A binder for the PTS fructose transporter subunit IIA of Williamsoniiplasma faced a mixed chemical problem. The site combined helices and loops, with hydrophobic side chains lying among polar and charged groups, and any polar group covered by a binder would need a new partner in place of water.

Target sequence: MLKKEHIFLNQKFNSKAEILNDIFLKFKKEKVDPVYIDSILEREKLASFYIGNKISIPHGTYEGMQSLKESLILFYHLKNEVIWDGEIVKIVIALAIKPEHQMEVLQNIAVNSMDEEFFEDLINFPTLEKIEQLTSSNE

Starting binder sequence: SEKKIKKIAKKMLEIVADNDNFDDNIKRLKKKQKKVLKIFNDDEVKKKFEDLIKKFKKNKKPGQKDLLLIFLIRFLNFLFKKAREKEKKKKKKQ

Nothing was measured in the laboratory: every structure and every outcome was computed.

The 94-residue minibinder met the site with helices 1 and 4. Helix 1 lay along target Q107, A110, V111 and M114, while helix 4 reached from target R43 and H59, past the loop around I51, to E116. Each candidate was compared with the parent sequence, the best design up to that point. Mutations always refer to the binder.

The first candidate combined I73->L and R84->K in helix 4, and the predicted change in binding was a decrease. Leucine still touched target I51 and A110, and lysine kept the salt bridge to target E116. These contacts did not explain the loss, and the parent was retained.

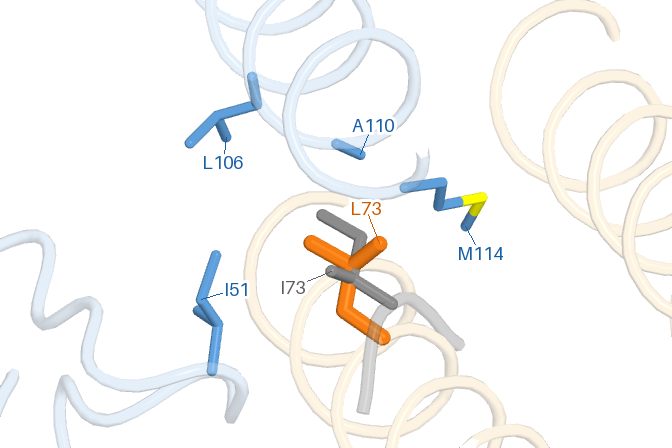
I73->L beside target I51, L106, A110 and M114, with the old side chain gray, the new one orange and target residues blue, as in all close-ups. The close-ups each come from a single predicted structure, whose polar contacts are dashed; the description keeps to bonds found in a majority of the models.

Engineered into helix 4, F80->I and R84->E preserved predicted binding. Isoleucine took over the ring's contact with target M114, while glutamate replaced the salt bridge to target E116 with a close approach of like charges. The bridge therefore appeared dispensable in this setting, though the parent stood.

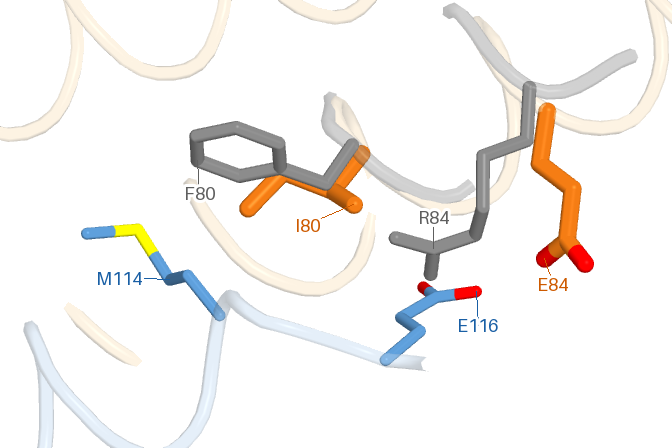
R84->E and F80->I with target M114 and E116.

The modelled outcome of G63->Y, R74->E and R84->E, all in helix 4, was a large loss. Glycine had grazed target Y62, but tyrosine found no lasting partner. Binder E74 kept target I51 and lost Y50, and binder E84 again faced a like charge. Since R84->E had been tolerated before, suspicion fell on the other mutations or their combination.

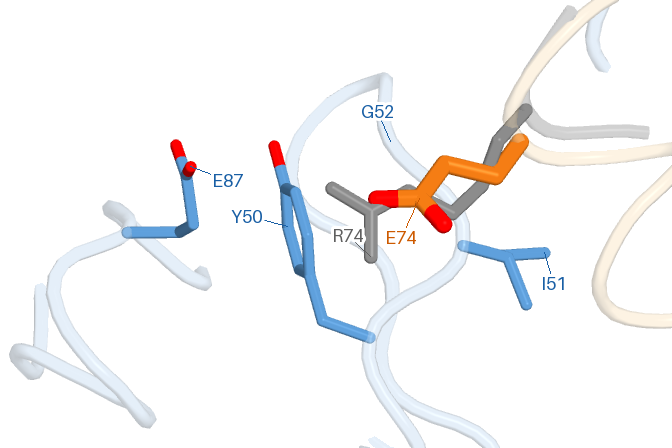
R74->E with target Y50, I51, G52 and E87.

With L13->N and A17->I in helix 1 and I70->W in helix 4, predicted binding deteriorated sharply. The original residues had rested against target A110, Q107 and I51, respectively. The mutant could not be placed reliably, so its contacts were unknown. Added bulk or a polar amide in a hydrophobic contact might have been responsible.

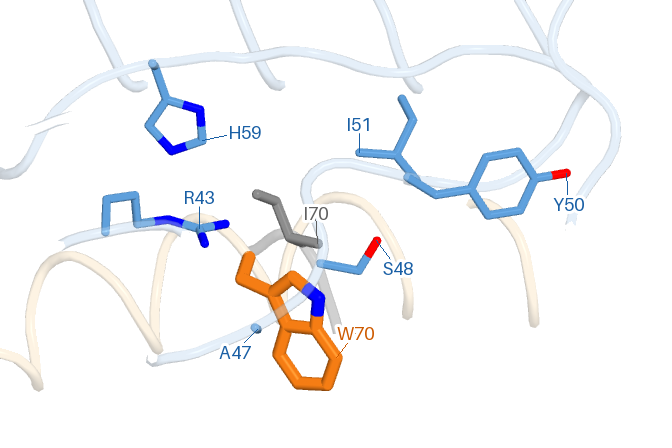
I70->W with target R43, A47, S48, Y50, I51 and H59.

For L69->F and R74->Y in helix 4, the computed change in binding was negligible. Phenylalanine kept target M103 and L106 and added Q107, while tyrosine kept target Y50 and I51 and added G52. Both positions evidently had room for a ring, but the wider contact did not displace the parent.

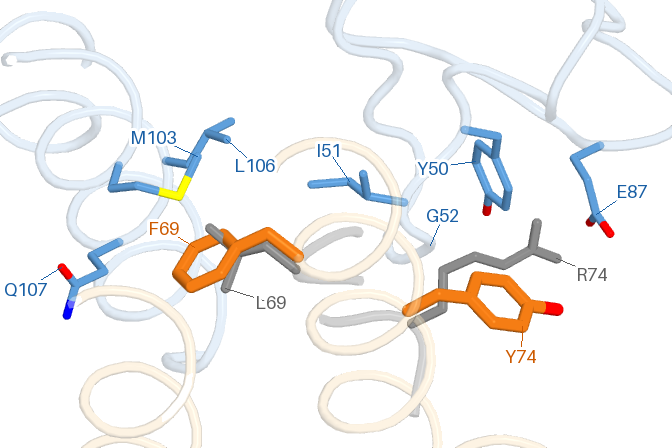
R74->Y and L69->F with target Y50, I51, G52, E87, M103, L106 and Q107.

Introducing F71->M and N77->K into helix 4 loosened predicted binding. Methionine gave up the ring's contact with target A47. Asparagine had formed a hydrogen bond to the backbone of target I51, whereas the longer lysine bonded to the G52 backbone and S113 and touched N53. The new bonds apparently did not compensate for what the pair had removed.

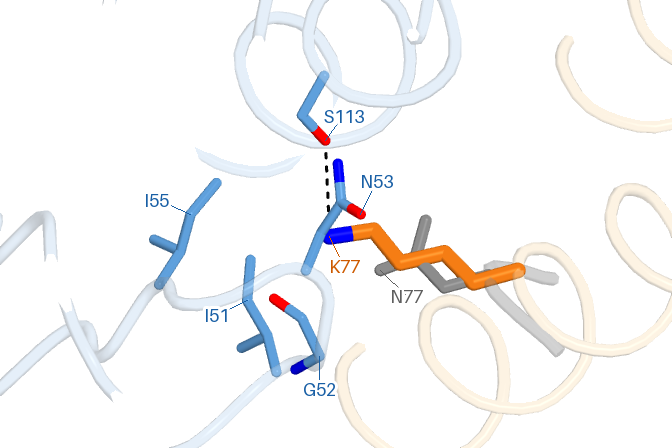
N77->K with target I51, G52, N53, I55 and S113.

The expected result of K10->V in helix 1 with F71->L in helix 4 was essentially no change, and the parent stayed. The short valine only brushed target V111, where lysine had lain, and leucine lost target A47. That A47 contact now looked expendable, which pointed to N77->K as the likelier cause of the preceding loss.

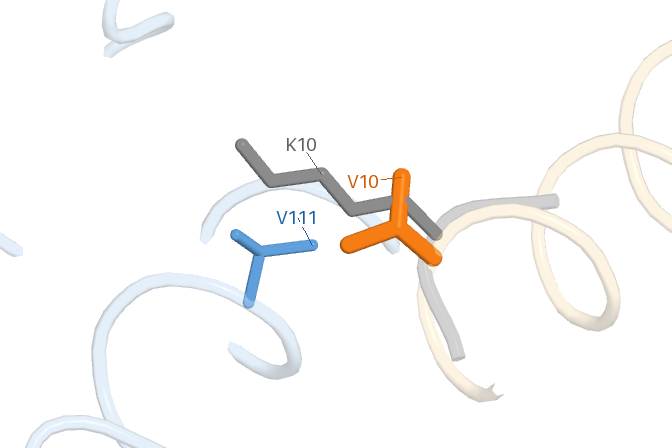
K10->V with target V111.

With G63->S, R74->K and F80->M in helix 4, predicted binding improved. Serine settled against target Y62, lysine kept target I51 while releasing Y50, and methionine maintained contact with target M114. Elsewhere, binder K6 reached target M114, I70 reached target L106, and R84 bonded to the target M114 backbone, while binder D66 lost its salt bridge to target R43. No mutation could be credited alone, and all three entered the new parent sequence.

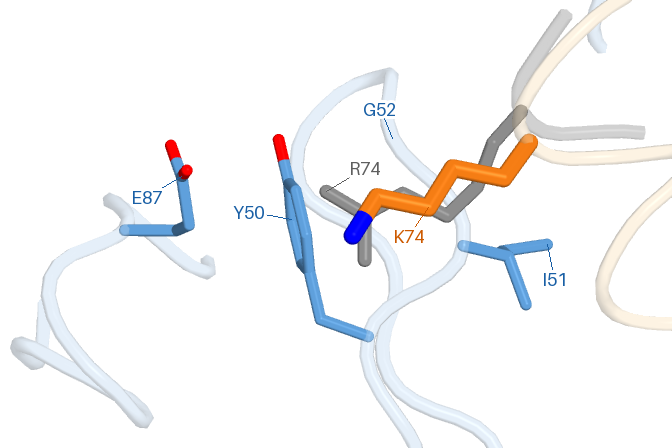
R74->K with target Y50, I51, G52 and E87.

The change computed for E2->G in helix 1 and L67->F in helix 4 was a decrease in binding. Glycine lost a marginal contact with target M114. Phenylalanine touched target R43 as well as L46, and the binder's D66 salt bridge returned, but binder I70 lost target H59 and L106, and K6 lost target M114. The ring may have shifted helix 4 at its neighbor's expense.

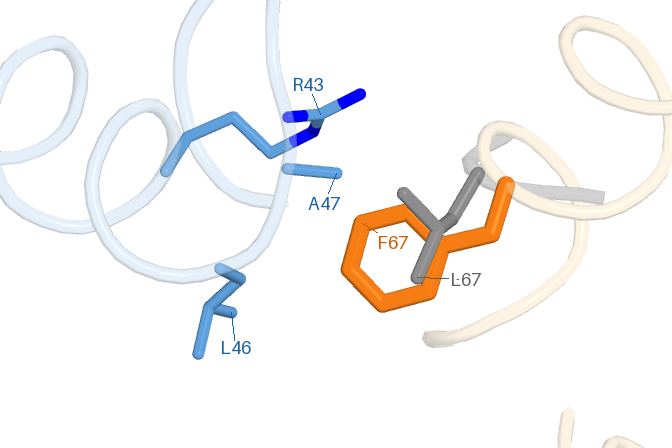
L67->F with target R43, L46 and A47.

Built into helix 1, L13->F and D18->N weakened modelled binding. Position 18 had no persistent partner before or after. Phenylalanine left target A110 for Q107, which binder A17 in turn lost. The ring plausibly fitted less well than leucine over the small alanine.

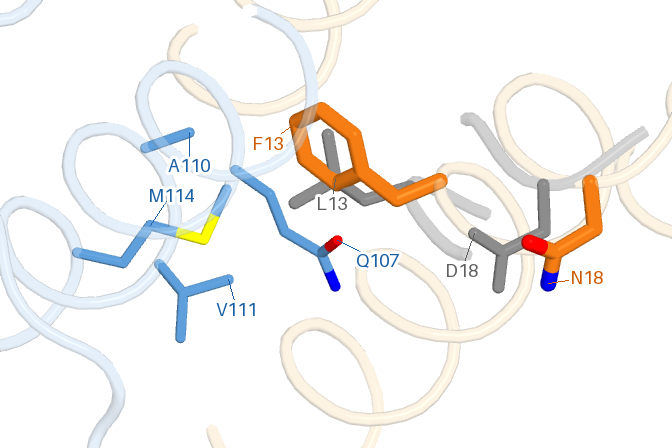
L13->F and D18->N with target Q107, A110, V111 and M114.

For D66->I and L76->V in helix 4, the predicted outcome was an improvement. Aspartate had only skirted target H59, M65, Q102 and M103, whereas isoleucine nestled against M65 and Q102. Valine kept target M114, and binder L13 gained M114 and a backbone hydrogen bond to target Q107, although binder M80 lost M114. Replacing an unpaired charge with hydrocarbon probably eased burial, but the mutations were not tested apart. Both joined the parent sequence.

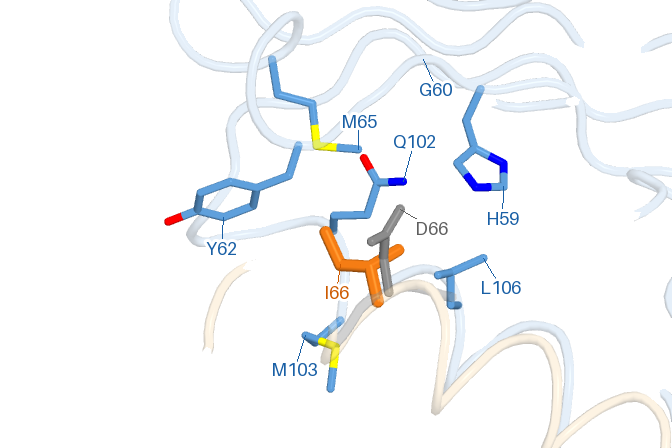
D66->I with target H59, G60, Y62, M65, Q102, M103 and L106.

With K10->M and E14->D in helix 1 and K74->Y in helix 4, expected binding held steady. Methionine added target V111 to M114, aspartate turned a faint contact with target Q107 into a hydrogen bond, and tyrosine added target Y50 to I51. Binder A9 lost target M114 as M80 regained it. The extra contacts brought no clear advantage and were not carried forward.

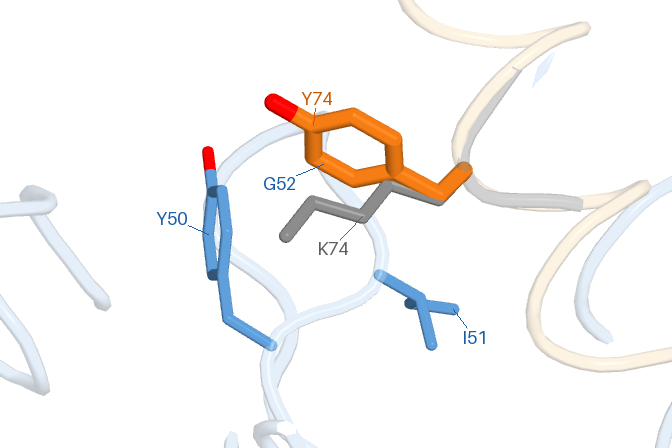
K74->Y with target Y50, I51 and G52.

The predicted change for L13->F in helix 1 with N77->D in helix 4 was a large decrease in binding. Phenylalanine touched target Q107, A110 and V111, but lost M114 and the backbone hydrogen bond. Aspartate touched target G52 without bonding to I51. Unlike asparagine, its side chain could not donate a hydrogen bond to a backbone carbonyl, a plausible contributor to the loss.

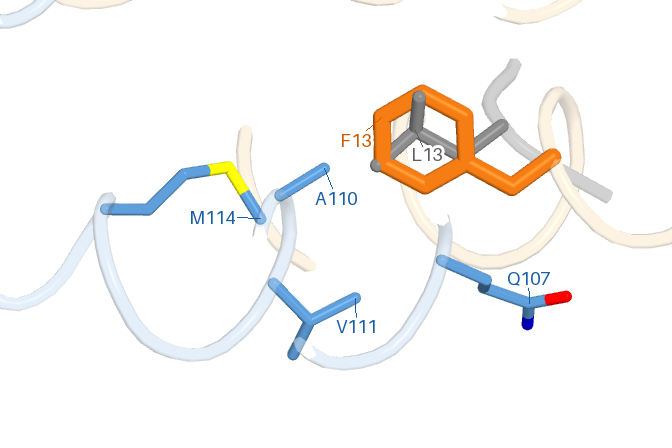
L13->F with target Q107, A110, V111 and M114.

Placed in helix 4, I73->L and N77->L greatly loosened computed binding. Position 73 kept target I51 and A110 but lost L106. Binder L77 touched target I51, G52, N53 and S113, yet could not bond to the backbone, and binder I70 lost target I51. Nonpolar contact seemed a poor substitute for the amide, though I73->L had now appeared in two losing candidates.

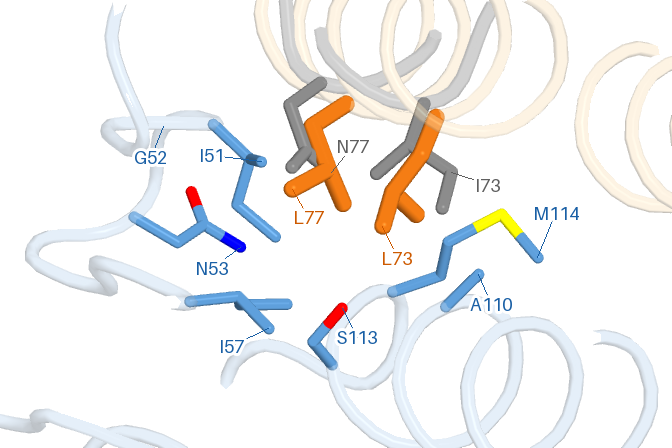
N77->L and I73->L with target I51, G52, N53, I57, A110, S113 and M114.

The modelled outcome of K65->G, I70->Y and N77->T in helix 4 was a loss. Glycine all but abandoned target M103. Tyrosine kept target I51 and H59, traded L106 for R43 and F49, and bonded to the target backbone at S48 and F49. Threonine touched target G52 and N53 but, like every other replacement for N77, missed the I51 hydrogen bond.

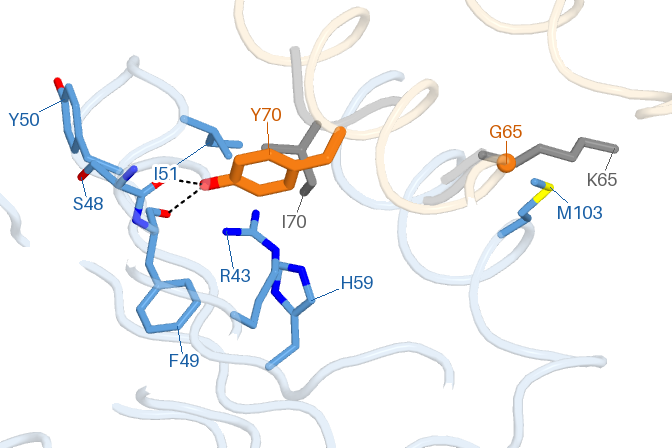
I70->Y and K65->G with target R43, S48, F49, Y50, I51, H59 and M103.

With K65->R and L69->M in helix 4, predicted binding improved. Arginine stayed against target M103, and methionine kept target M103, L106 and Q107. Binder A17 regained target Q107, while L13 lost its bond to it and V16 lost target M103. The flexible methionine may have fitted more closely, but the contacts gave no clear explanation. Both mutations were kept.

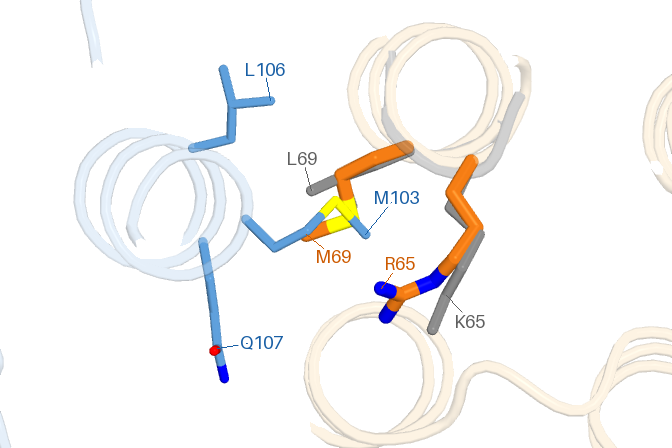
L69->M and K65->R with target M103, L106 and Q107.

This last candidate was the best overall, carrying G63->S, K65->R, D66->I, L69->M, R74->K, L76->V and F80->M. Its interface was modelled with confidence, and it was predicted to bind far better than the starting design.

Final binder sequence: SEKKIKKIAKKMLEIVADNDNFDDNIKRLKKKQKKVLKIFNDDEVKKKFEDLIKKFKKNKKPSQRILLMIFLIKFVNFLMKKAREKEKKKKKKQ

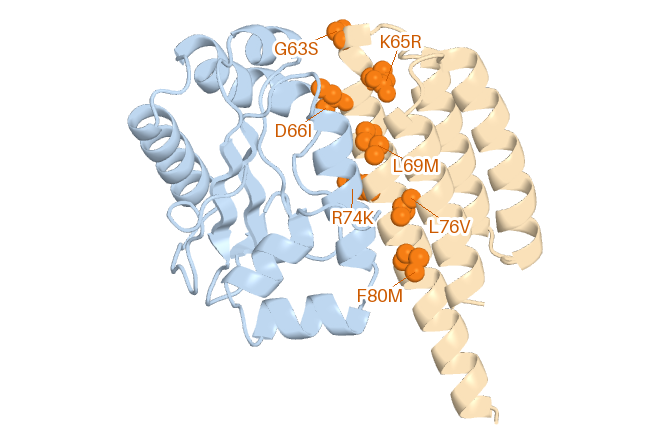
The final complex, with the target pale blue, the binder pale orange and side chains that differ from the start as orange spheres.

The predictions favored a nonpolar core of moderately sized binder side chains: L13 over target A110 and M114, I70 and I73 against target I51 and L106, and M69 along target M103, L106 and Q107. Beside this core they favored the amide of binder N77, bonded to the target I51 backbone. The improving combinations also placed a small serine at binder position 63, arginine at 65, isoleucine at 66 and valine at 76, while positions 10, 71, 74, 80 and 84 accepted some variety. The changes to avoid, although always tested in combination, were replacing N77 or L13, putting large rings at 67 or 70, using leucine at 73, and pairing tyrosine at 63 with glutamate at 74. Additional contacts alone did not ensure better predicted binding.